User: The target is a DUF4262 domain-containing protein from Streptomyces.

Target sequence: MTRHDRYLQRLAEQVAARGYAVPHIFPVPDSGQPPYAYTVGLHVTHGYELAFSGLPGIASDVLGLLAEALAERGTTPAEGLAVDGLLHDGYSIRLRPVSDSARFPVIGALFPDLPALPAIWQALWPDPGHRFPGDADCRTTAAAQALL

Starting nanobody: QVQLVETGGGLVQAGGSLRLSCAASGRTSRLQSMAWFRQAPGTEREFVALIRRAGGTEYADSVKGRFVISRDNDKNMAYLQMNSLKSEDTAIYYCGAARKIPIYPISDPDLYDYWGQGTQVTVSS

Predicted structure:
């Protein structure tokens, strides 16, 4: 069994045990691209997957709490939707639709019979001033948080 | 609704090691981050380290490379392995826990909802 096959098998075991896995992608150093993470398998219960760019130390926690909150509140993701209560000090998460589906190959690898990729929603995190990428004066650079 | 109890403090010679434990009880299923802070006489409570539910860690610069935080979510335990101890590490060590993800700055004690009573660590020269 190859190293890649063992990796996919571990993710498949997480999907079987918890309902989804959260692969983390670490781009080549000096690429100018931040790391990112996404859910694989969440679509079975939620109808969509979630993604998070940057801050690899909190990515799995944010995605897990976000998935729980959306389900508990009965909320369907929408562009610009703000989700409170996950981060401290009133910081919110803002949702946007993912535009670059090529960056999420593990979904198809673990779910090869899907007729199309499910919708993928990126959870944007704010700068210390409560601003998001695309807002005026946002301090977060593309090297810290990419739009996926 | 959450109680935190620290153990493992004591007297140790400089250069030595100690392992602190923090046991959480009560409604622990929603705890996101567990952290260690410390306070020496005449100082403010100082951030030492945190560990997030998914395993991510952060350290104060003063302890990086010497201290290792770890966590057992099934047992609701957090641990602080302290190596290469210095007299400057002498303090009461407090376990804290947060239900929301701490950010900006993680060193603010007000971001932590629950606290233990503390355990004394004394490093002799």
């Amino acid at each position: 069994m190859t190293r890649h096959d063992r990796y996919l098998q571990r993710l498949a075991e997480q999907v079987a045990a918890r309902g989804y896995a959260v692969p983390h992608i670490f781009p080549v150093p000096d690429s100018g691209q931040p790391p990112y993470a996404y859910t694989v398998g969440l679509h079975v219960t939620h109808g969509y997957e979630l993604a998070f760019s940057g801050l690899p130390g909190i990515a799995s926690d944010v995605l897990g709490l976000l998935a729980e909150a959306l389900a508990e509140r009965g909320t369907t993701p929408a562009e610009g939707l703000a989700v409170d209560g996950l981060l401290h000090d009133g910081y919110s998460i803002r949702l946007r639709p993912v535009s670059d589906s090529a960056r999420f190959p593990v979904i198809g690898a673990l779910f090869p019979d899907l007729p199309a990729l499910p919708a993928i929603w990126q959870a944007l995190w704010p700068d210390p001033g409560h601003r998001f990428p695309g807002d005026a004066d946002c301090r977060t650079t593309a090297a810290a948080q990419a739009l996926l | 609704q959450v109680q935190l109890v620290e153990t493992g403090g004591g007297l140790v010679q400089a250069g030595g090691s100690l392992r602190l434990s923090c046991a959480a009880s009560g409604r622990t299923s929603r705890l996101q981050s567990m952290a260690w802070f410390r306070q020496a006489p005449g100082t403010e409570r100082e951030f030492v380290a945190l560990i997030r539910r998914a395993g991510g860690t952060e350290y104060a610069d003063s302890v990086k490379g010497r201290f290792v935080i770890s966590r057992d979510n099934d047992k609701n335990m957090a641990y602080l392995q302290m190596n290469s101890l210095k007299s400057e590490d002498t303090a009461i060590y407090y376990c804290g826990a947060a239900r929301k993800i701490p950010i900006y700055p993680i060193s603010d004690p007000d971001l932590y909802d629950y606290w233990g009573q503390g355990t004394q660590v004394t490093v002799s020269s």

Expert: Every structure and every effect on binding described here is predicted by computation rather than measured.

User: The first variant has threonine in place of the binder's Ser29, serine in place of Ala54, and asparagine in place of both Gly56 and Ile101. Ile101 lies against the target's Ile58, Asp61, Val62, Leu65 and Leu87. What happens?

Expert: Predicted binding is greatly reduced, so the starting design remains the template. No reliable pose emerges. A polar asparagine probably suits that mostly hydrophobic patch poorly, though the other replacements may contribute.

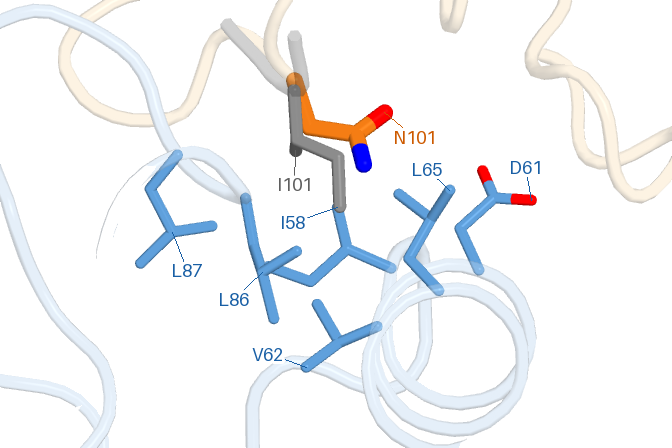
Asparagine in place of Ile101, with the old side chain gray, the new one orange, and target residues including Ile58, Val62 and Leu87 blue. Dashes in these pictures mark polar contacts in a single prediction; the text goes by what most predictions agree on, which may be fewer bonds.

User: What about phenylalanine in place of Gln32, leucine in place of Gly56 and serine in place of Asp110? Gln32 rests on target Leu65, while the others only graze the target.

Expert: The modelled interaction gets much weaker. Phe32 adds contact with target Asp61, Leu56 meets target Gly57, and Ser110 makes a backbone hydrogen bond to target His88. However, Arg30 loses its salt bridge to target Glu72, and Ala54 its bond to Asp61, which may outweigh the gains.

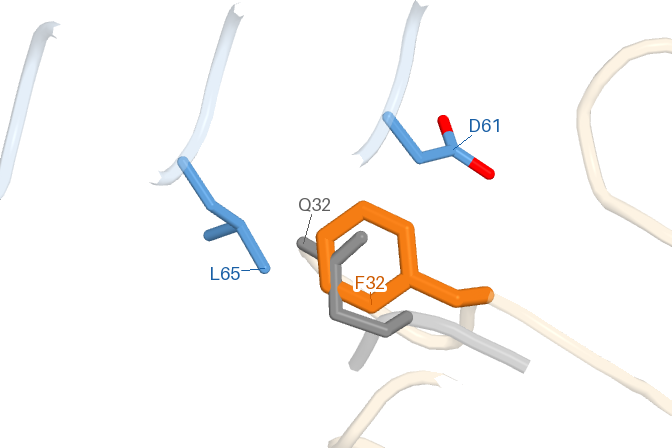
Phenylalanine in place of Gln32, beside target Asp61 and Leu65.

User: And lysine in place of Gln32, tyrosine in place of Arg53 and phenylalanine in place of Tyr104? Tyr104 lies on the target's Tyr91, Asp127 and Pro128 and hydrogen-bonds to its Pro126 backbone.

Expert: This is computed to be highly unfavorable, and the binder cannot be placed with confidence. Phenylalanine lacks the hydroxyl that bonds to Pro126, one possible cause among these changes.

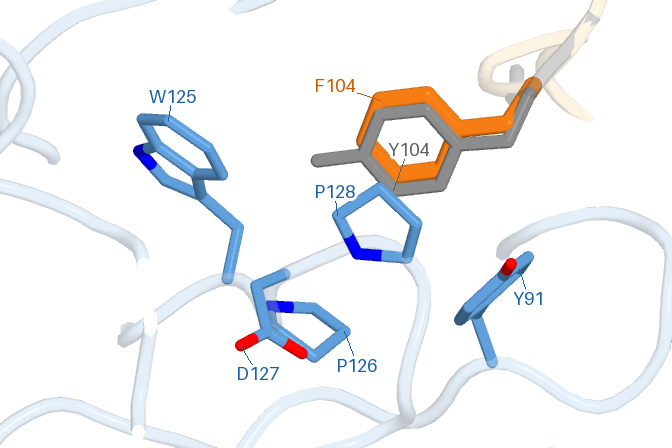
Phenylalanine in place of Tyr104, near target Tyr91, Pro126 and Pro128.

User: Suppose tyrosine in place of Arg53 comes with serine in place of Ala54 and isoleucine in place of Pro102. Arg53 skims target Asp61, Ala54 bonds to it through the backbone, and Pro102 brushes target His88.

Expert: Predicted binding is greatly improved, and this variant becomes the template. Ser54 adds a side-chain hydrogen bond to Asp61, which Tyr53 still only skims. Ile102 settles against His88, and binder residues 103 and 104 gain backbone bonds to that histidine, although Leu111 loses its own. Removing the rigid proline may let this loop, CDR3, fit better, but that replacement is not tested alone.

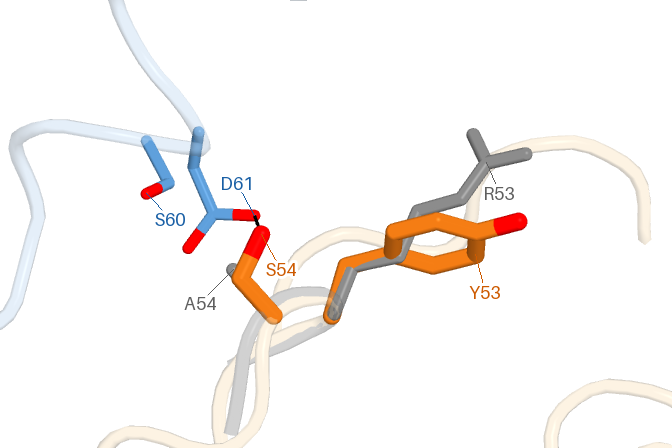
Serine in place of Ala54 and tyrosine in place of Arg53, by target Ser60 and Asp61.

User: Next is leucine in place of each of Arg52, Ile102 and Tyr104, with aspartate in place of Lys100. Arg52 touches target Ile58, and the rest line the target's loops around His88.

Expert: Predicted binding is much weaker. The pose shifts: Leu102 moves to target Val62 and Leu65, Leu104 moves to target Ile58, Leu87 and Trp125, and Asp100 has no lasting contact. CDR3 seems to lose the side chains that held it in register.

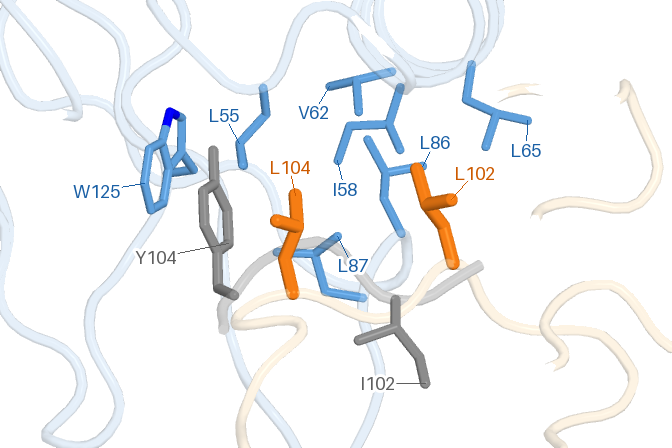
Leucine in place of Tyr104 and Ile102, with the old binder overlaid on the new pose, near target Ile58, Val62, Leu65 and Trp125.

User: How about glutamine in place of Arg52, phenylalanine in place of Tyr53 and leucine in place of Gly56? Of these, only Arg52 makes substantial contact, with target Ile58.

Expert: That is expected to hurt badly. Neither Gln52 nor Leu56 holds on to the target, and Phe53 hardly reaches target Asp61. Losing the contact at 52 may matter, as may crowding a turn that favors glycine, but the contacts explain little of so large a drop.

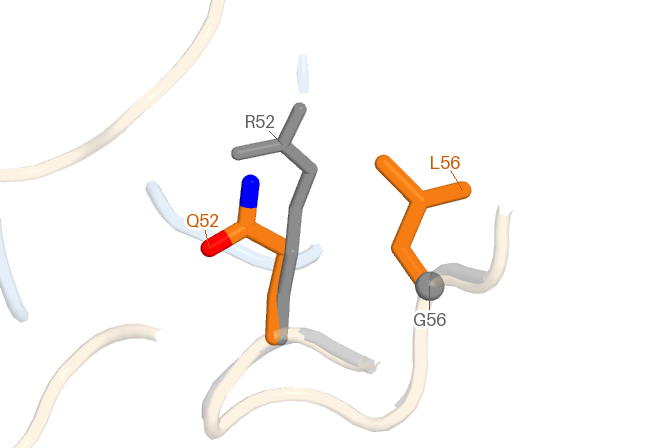
Glutamine in place of Arg52 and leucine in place of Gly56, with the old binder overlaid on the new pose.

User: What if asparagine goes in place of Arg52, which leans on target Ile58, and aspartate in place of Pro105, which has no stable contact?

Expert: The modelled interaction gets stronger, and both replacements enter the template. Asn52 hydrogen-bonds to the backbone of target Gly57, and binder Ile103 gains contact with the target's Leu55, Tyr91 and Trp125. The short amide may allow closer seating, though Asp105, still without a partner, could help by reshaping CDR3.

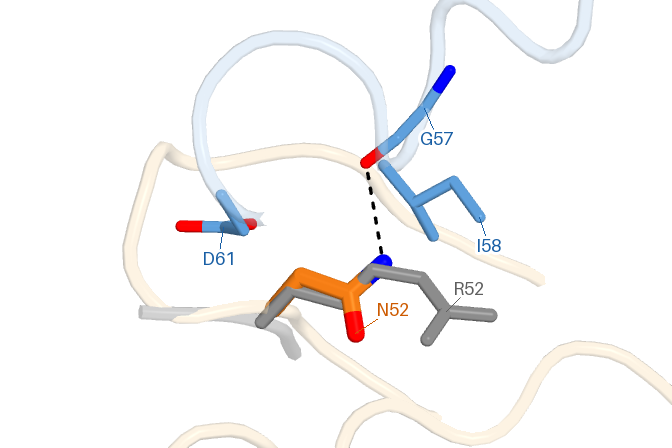
Asparagine in place of Arg52, beside target Gly57, Ile58 and Asp61.

User: Consider methionine in place of Ile101, in the hydrophobic patch, and histidine in place of Ile102, on target His88.

Expert: Predicted binding is sharply reduced. Met101 keeps the backbone pairing with target Leu86 and His88 but misses target Val62, while His102 stays on His88. Asn52 loses its hydrogen bond, and binder Asp105 comes near the like-charged target Asp89. A flexible methionine may fill the patch less snugly than branched isoleucine.

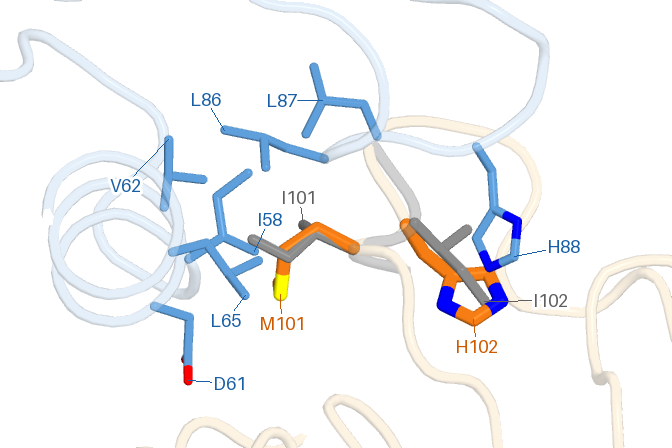
Methionine in place of Ile101 and histidine in place of Ile102, near target Val62, Leu87 and His88.

User: And serine in place of Asn52, phenylalanine in place of Ile101 and threonine in place of Ile102? The old residues meet the target's Gly57, hydrophobic patch and His88, respectively.

Expert: The combination is computed to be very unfavorable. Ser52 bonds to target Asp61 instead, Thr102 remains on His88, and Phe101 loses target Ile58 and Leu87. The ring may be the wrong shape for the patch, although its effect is not isolated.

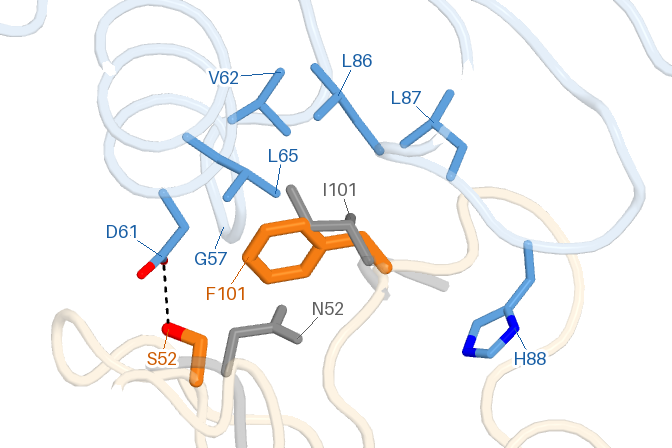
Phenylalanine in place of Ile101 and serine in place of Asn52, near target Asp61, Val62 and Leu65.

User: What comes of leucine in place of Arg30, histidine in place of Tyr53 and isoleucine in place of Lys100? In this template Arg30 touches target Leu65, and Lys100 lies along target Leu87 and His88.

Expert: Predicted binding is essentially unchanged, and the template is kept. Ile100 spreads onto target Gly85 and Leu86 as well, His53 makes a backbone bond to target Asp61, and Leu30 drops out of contact. Gains and losses may cancel, and neither positive charge appears essential.

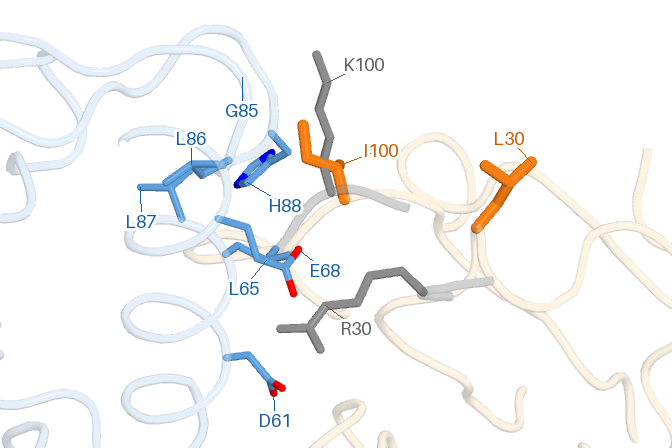
Isoleucine in place of Lys100 and leucine in place of Arg30, with target Leu65, Glu68 and Gly85 through His88.

User: Take leucine in place of Ile101 and tryptophan in place of Ile103. Ile103 touches the target's Leu55, His88, Tyr91 and Trp125.

Expert: The modelled interaction gets far weaker. Leu101 misses target Val62 and Leu65. Trp103 reaches target Leu87 and Pro126 but gives up Tyr91 and His88, including the backbone bond, and Asn52 loses its bond too. Both new residues are hydrophobic, so shape probably matters here as well as greasiness.

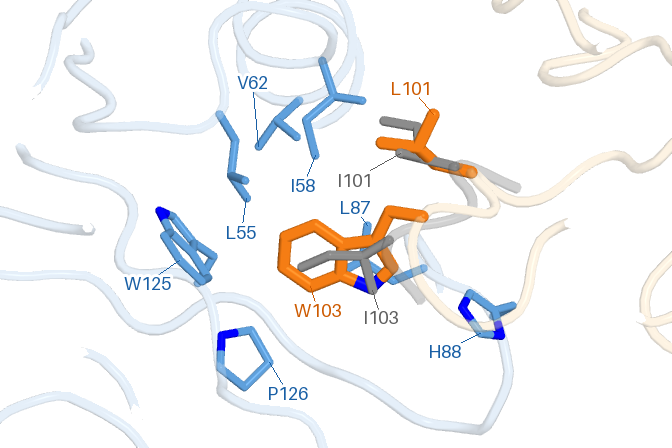
Leucine in place of Ile101 and tryptophan in place of Ile103, among target Leu55, Ile58, Leu87 and Trp125.

User: Another variant has phenylalanine in place of both Gln32 and Ile101, histidine in place of Asn52 and serine in place of Leu111. The old residues contact the target's Leu65, hydrophobic patch, Gly57 and His88, in that order.

Expert: It is expected to hurt a great deal. Both phenylalanines keep the old contacts, but His52 trades the Gly57 bond for contact with target Ile58, and Ser111 nearly leaves His88. Binder Ile103 loses target Tyr91 and Trp125, suggesting that added bulk can cover the patch while dislodging a neighbor.

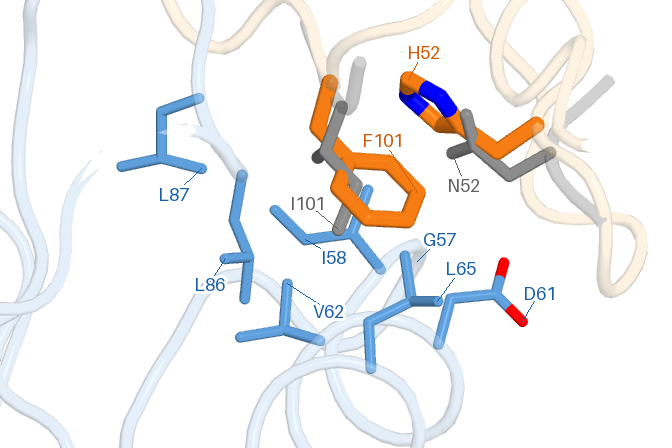
Phenylalanine in place of Ile101 and histidine in place of Asn52, near target Gly57, Ile58, Val62 and Leu87.

User: What about aspartate in place of Asn52, the partner of target Gly57, and glutamate in place of Leu111, which rests on target His88?

Expert: Predicted binding is weaker. Glu111 hydrogen-bonds to His88 but sits near target Asp89, while Asp52 loses the Gly57 bond and sits near target Asp61. Repulsion between negative charges plausibly outweighs the new hydrogen bonds.

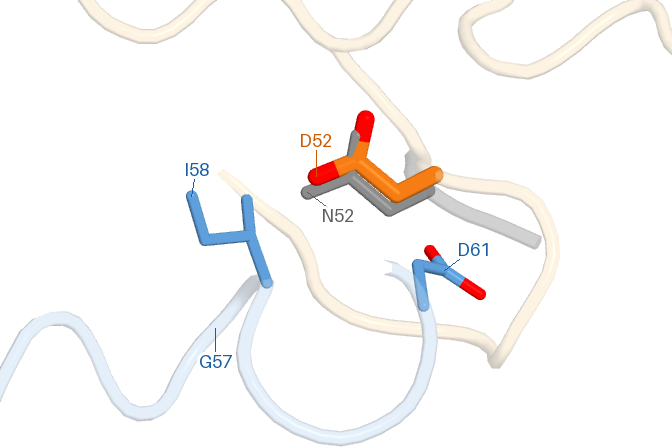
Aspartate in place of Asn52, beside target Gly57, Ile58 and Asp61.

User: Now methionine in place of Gln32, alanine in place of Ser54, and leucine in place of both Arg99 and Pro109. Gln32 touches target Leu65, Ser54 bonds to target Asp61, and the others have no persistent contact.

Expert: This is expected to help, and it becomes the template. Met32 lies against both Asp61 and Leu65. Ala54 gives up the side-chain bond to Asp61 but keeps the backbone one, and Tyr53 gains its own. Methionine may suit Leu65 better than a polar amide does. Leu99 and Leu109 stay off the target, so any contribution from them is presumably indirect.

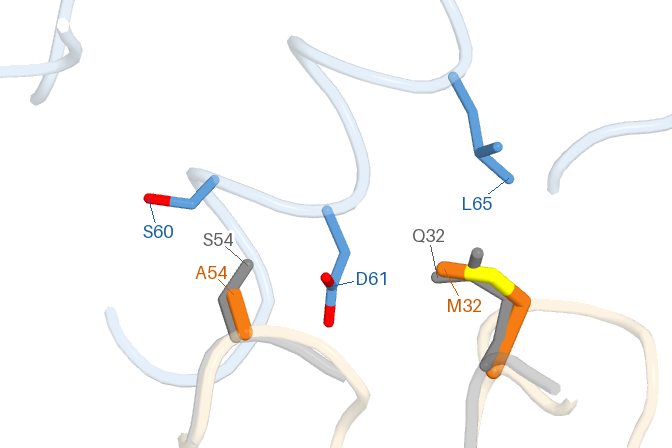
Methionine in place of Gln32 and alanine in place of Ser54, by target Ser60, Asp61 and Leu65.

User: How does it fare with isoleucine in place of Tyr53, arginine in place of Gly56, leucine in place of Ile103 and phenylalanine in place of Tyr104? Ile103 now touches the target's Leu55, Ile58, His88, Tyr91 and Trp125, and Tyr104 still bonds to target Pro126.

Expert: Predicted binding is greatly reduced. Leu103 keeps its backbone bond but rests only on Trp125 and Pro126, and Phe104 keeps its ring contacts without the Pro126 bond. Ile53 loses the bond to target Asp61, while Arg56 meets target Gly57. The CDR3 losses are a likely cause, conservative as those replacements look.

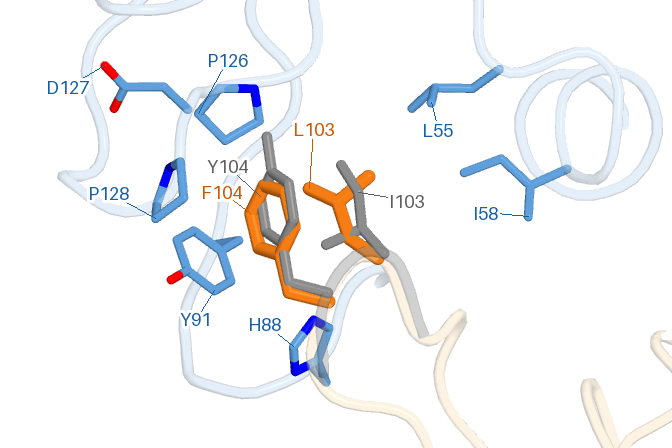
Leucine in place of Ile103 and phenylalanine in place of Tyr104, near target His88, Tyr91 and Pro126.

User: And histidine in place of Met32, serine in place of Lys100 and threonine in place of Ile103? Met32 covers target Asp61 and Leu65, Lys100 target Leu87 and His88, and Ile103 the cluster around target Trp125.

Expert: The set is computed to be strongly unfavorable. His32 keeps only Leu65, Ser100 only His88, and Thr103 only its backbone bond to His88. Threonine branches like isoleucine but is probably too small and polar for that cluster.

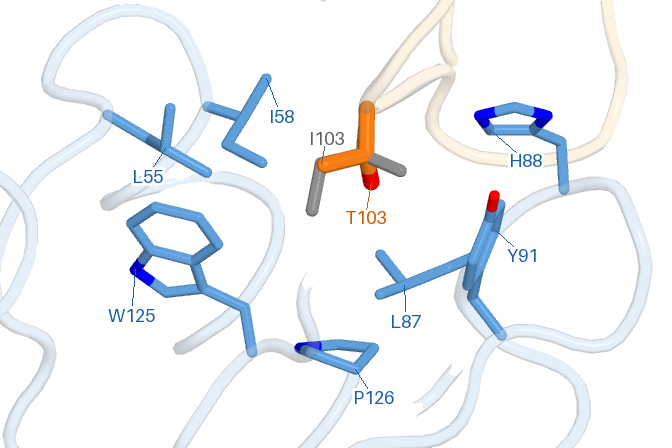
Threonine in place of Ile103, with target Leu55, Ile58, Tyr91 and Trp125.

User: What about arginine in place of Asn52, serine in place of Ala54, proline in place of Asp105 and valine in place of Ile106? Asn52 bonds to target Gly57 and Ala54 to target Asp61, while the others lack regular contact.

Expert: The modelled interaction gets weaker, so the template stands. Arg52 exchanges the Gly57 bond for contact with target Ile58, Ser54 adds a bond to Asp61, and Pro105 and Val106 stay out of contact. This reverses the earlier favorable changes at 52 and 105, supporting their joint value without separating them.

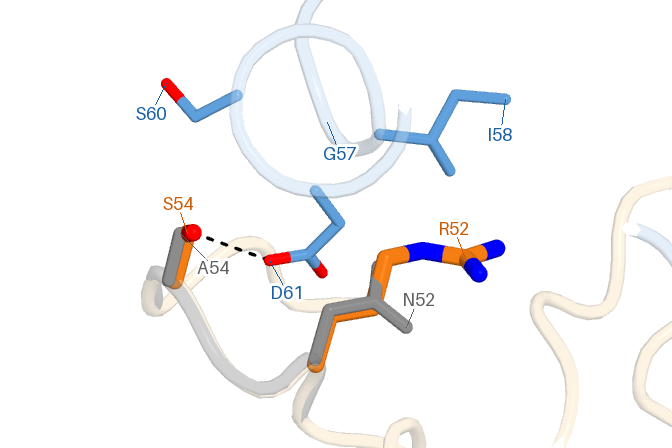
Arginine in place of Asn52 and serine in place of Ala54, beside target Gly57, Ile58 and Asp61.

User: Which design is best overall, and what does this target want?

Expert: The best is the current template: QVQLVETGGGLVQAGGSLRLSCAASGRTSRLMSMAWFRQAPGTEREFVALINYAGGTEYADSVKGRFVISRDNDKNMAYLQMNSLKSEDTAIYYCGAALKIIIYDISDLDLYDYWGQGTQVTVSS

It differs from the start by Met32, Asn52, Tyr53, Leu99, Ile102, Asp105 and Leu109. Its predicted binding is much stronger, and its interface is modelled with confidence.

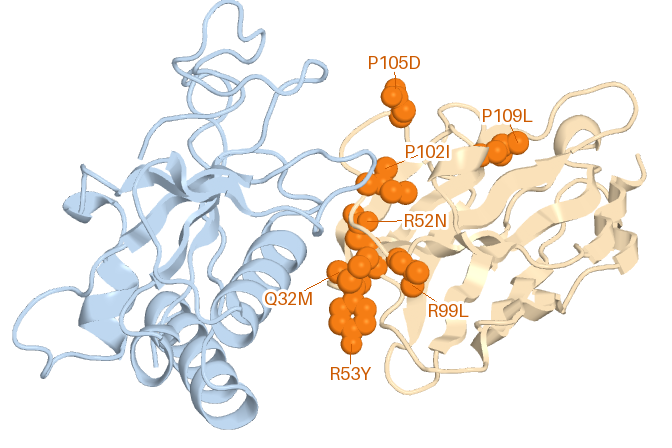
The final complex, with the target pale blue, the binder pale orange and side chains that differ from the start as orange spheres.

The predictions favor a CDR3 whose backbone hydrogen-bonds to target Leu86 and His88 while its side chains fit the surrounding surface closely. That means isoleucine at 101 for the target's Ile58, Val62, Leu65 and Leu87, isoleucine at 102 against its His88, and isoleucine at 103 for its Leu55, Tyr91 and Trp125. Tyrosine at 104 offers a ring to target Tyr91 and Pro128 and a hydroxyl to the Pro126 backbone.

Around that core, they favor a short, neutral asparagine at 52 for target Gly57, backbone bonds from 53 and 54 to target Asp61, and methionine at 32 over target Leu65. Binder positions 30 and 53 look more tolerant, as does 100 if its side chain still covers target Leu87.

Because the replacements come in groups, each preference is an inference. With that limit, the predictions argue against reshaping 101 or 103 or making them polar, removing the hydroxyl at 104, replacing Gly56, and putting acids at 52 or 111 beside the target's Asp61 and Asp89.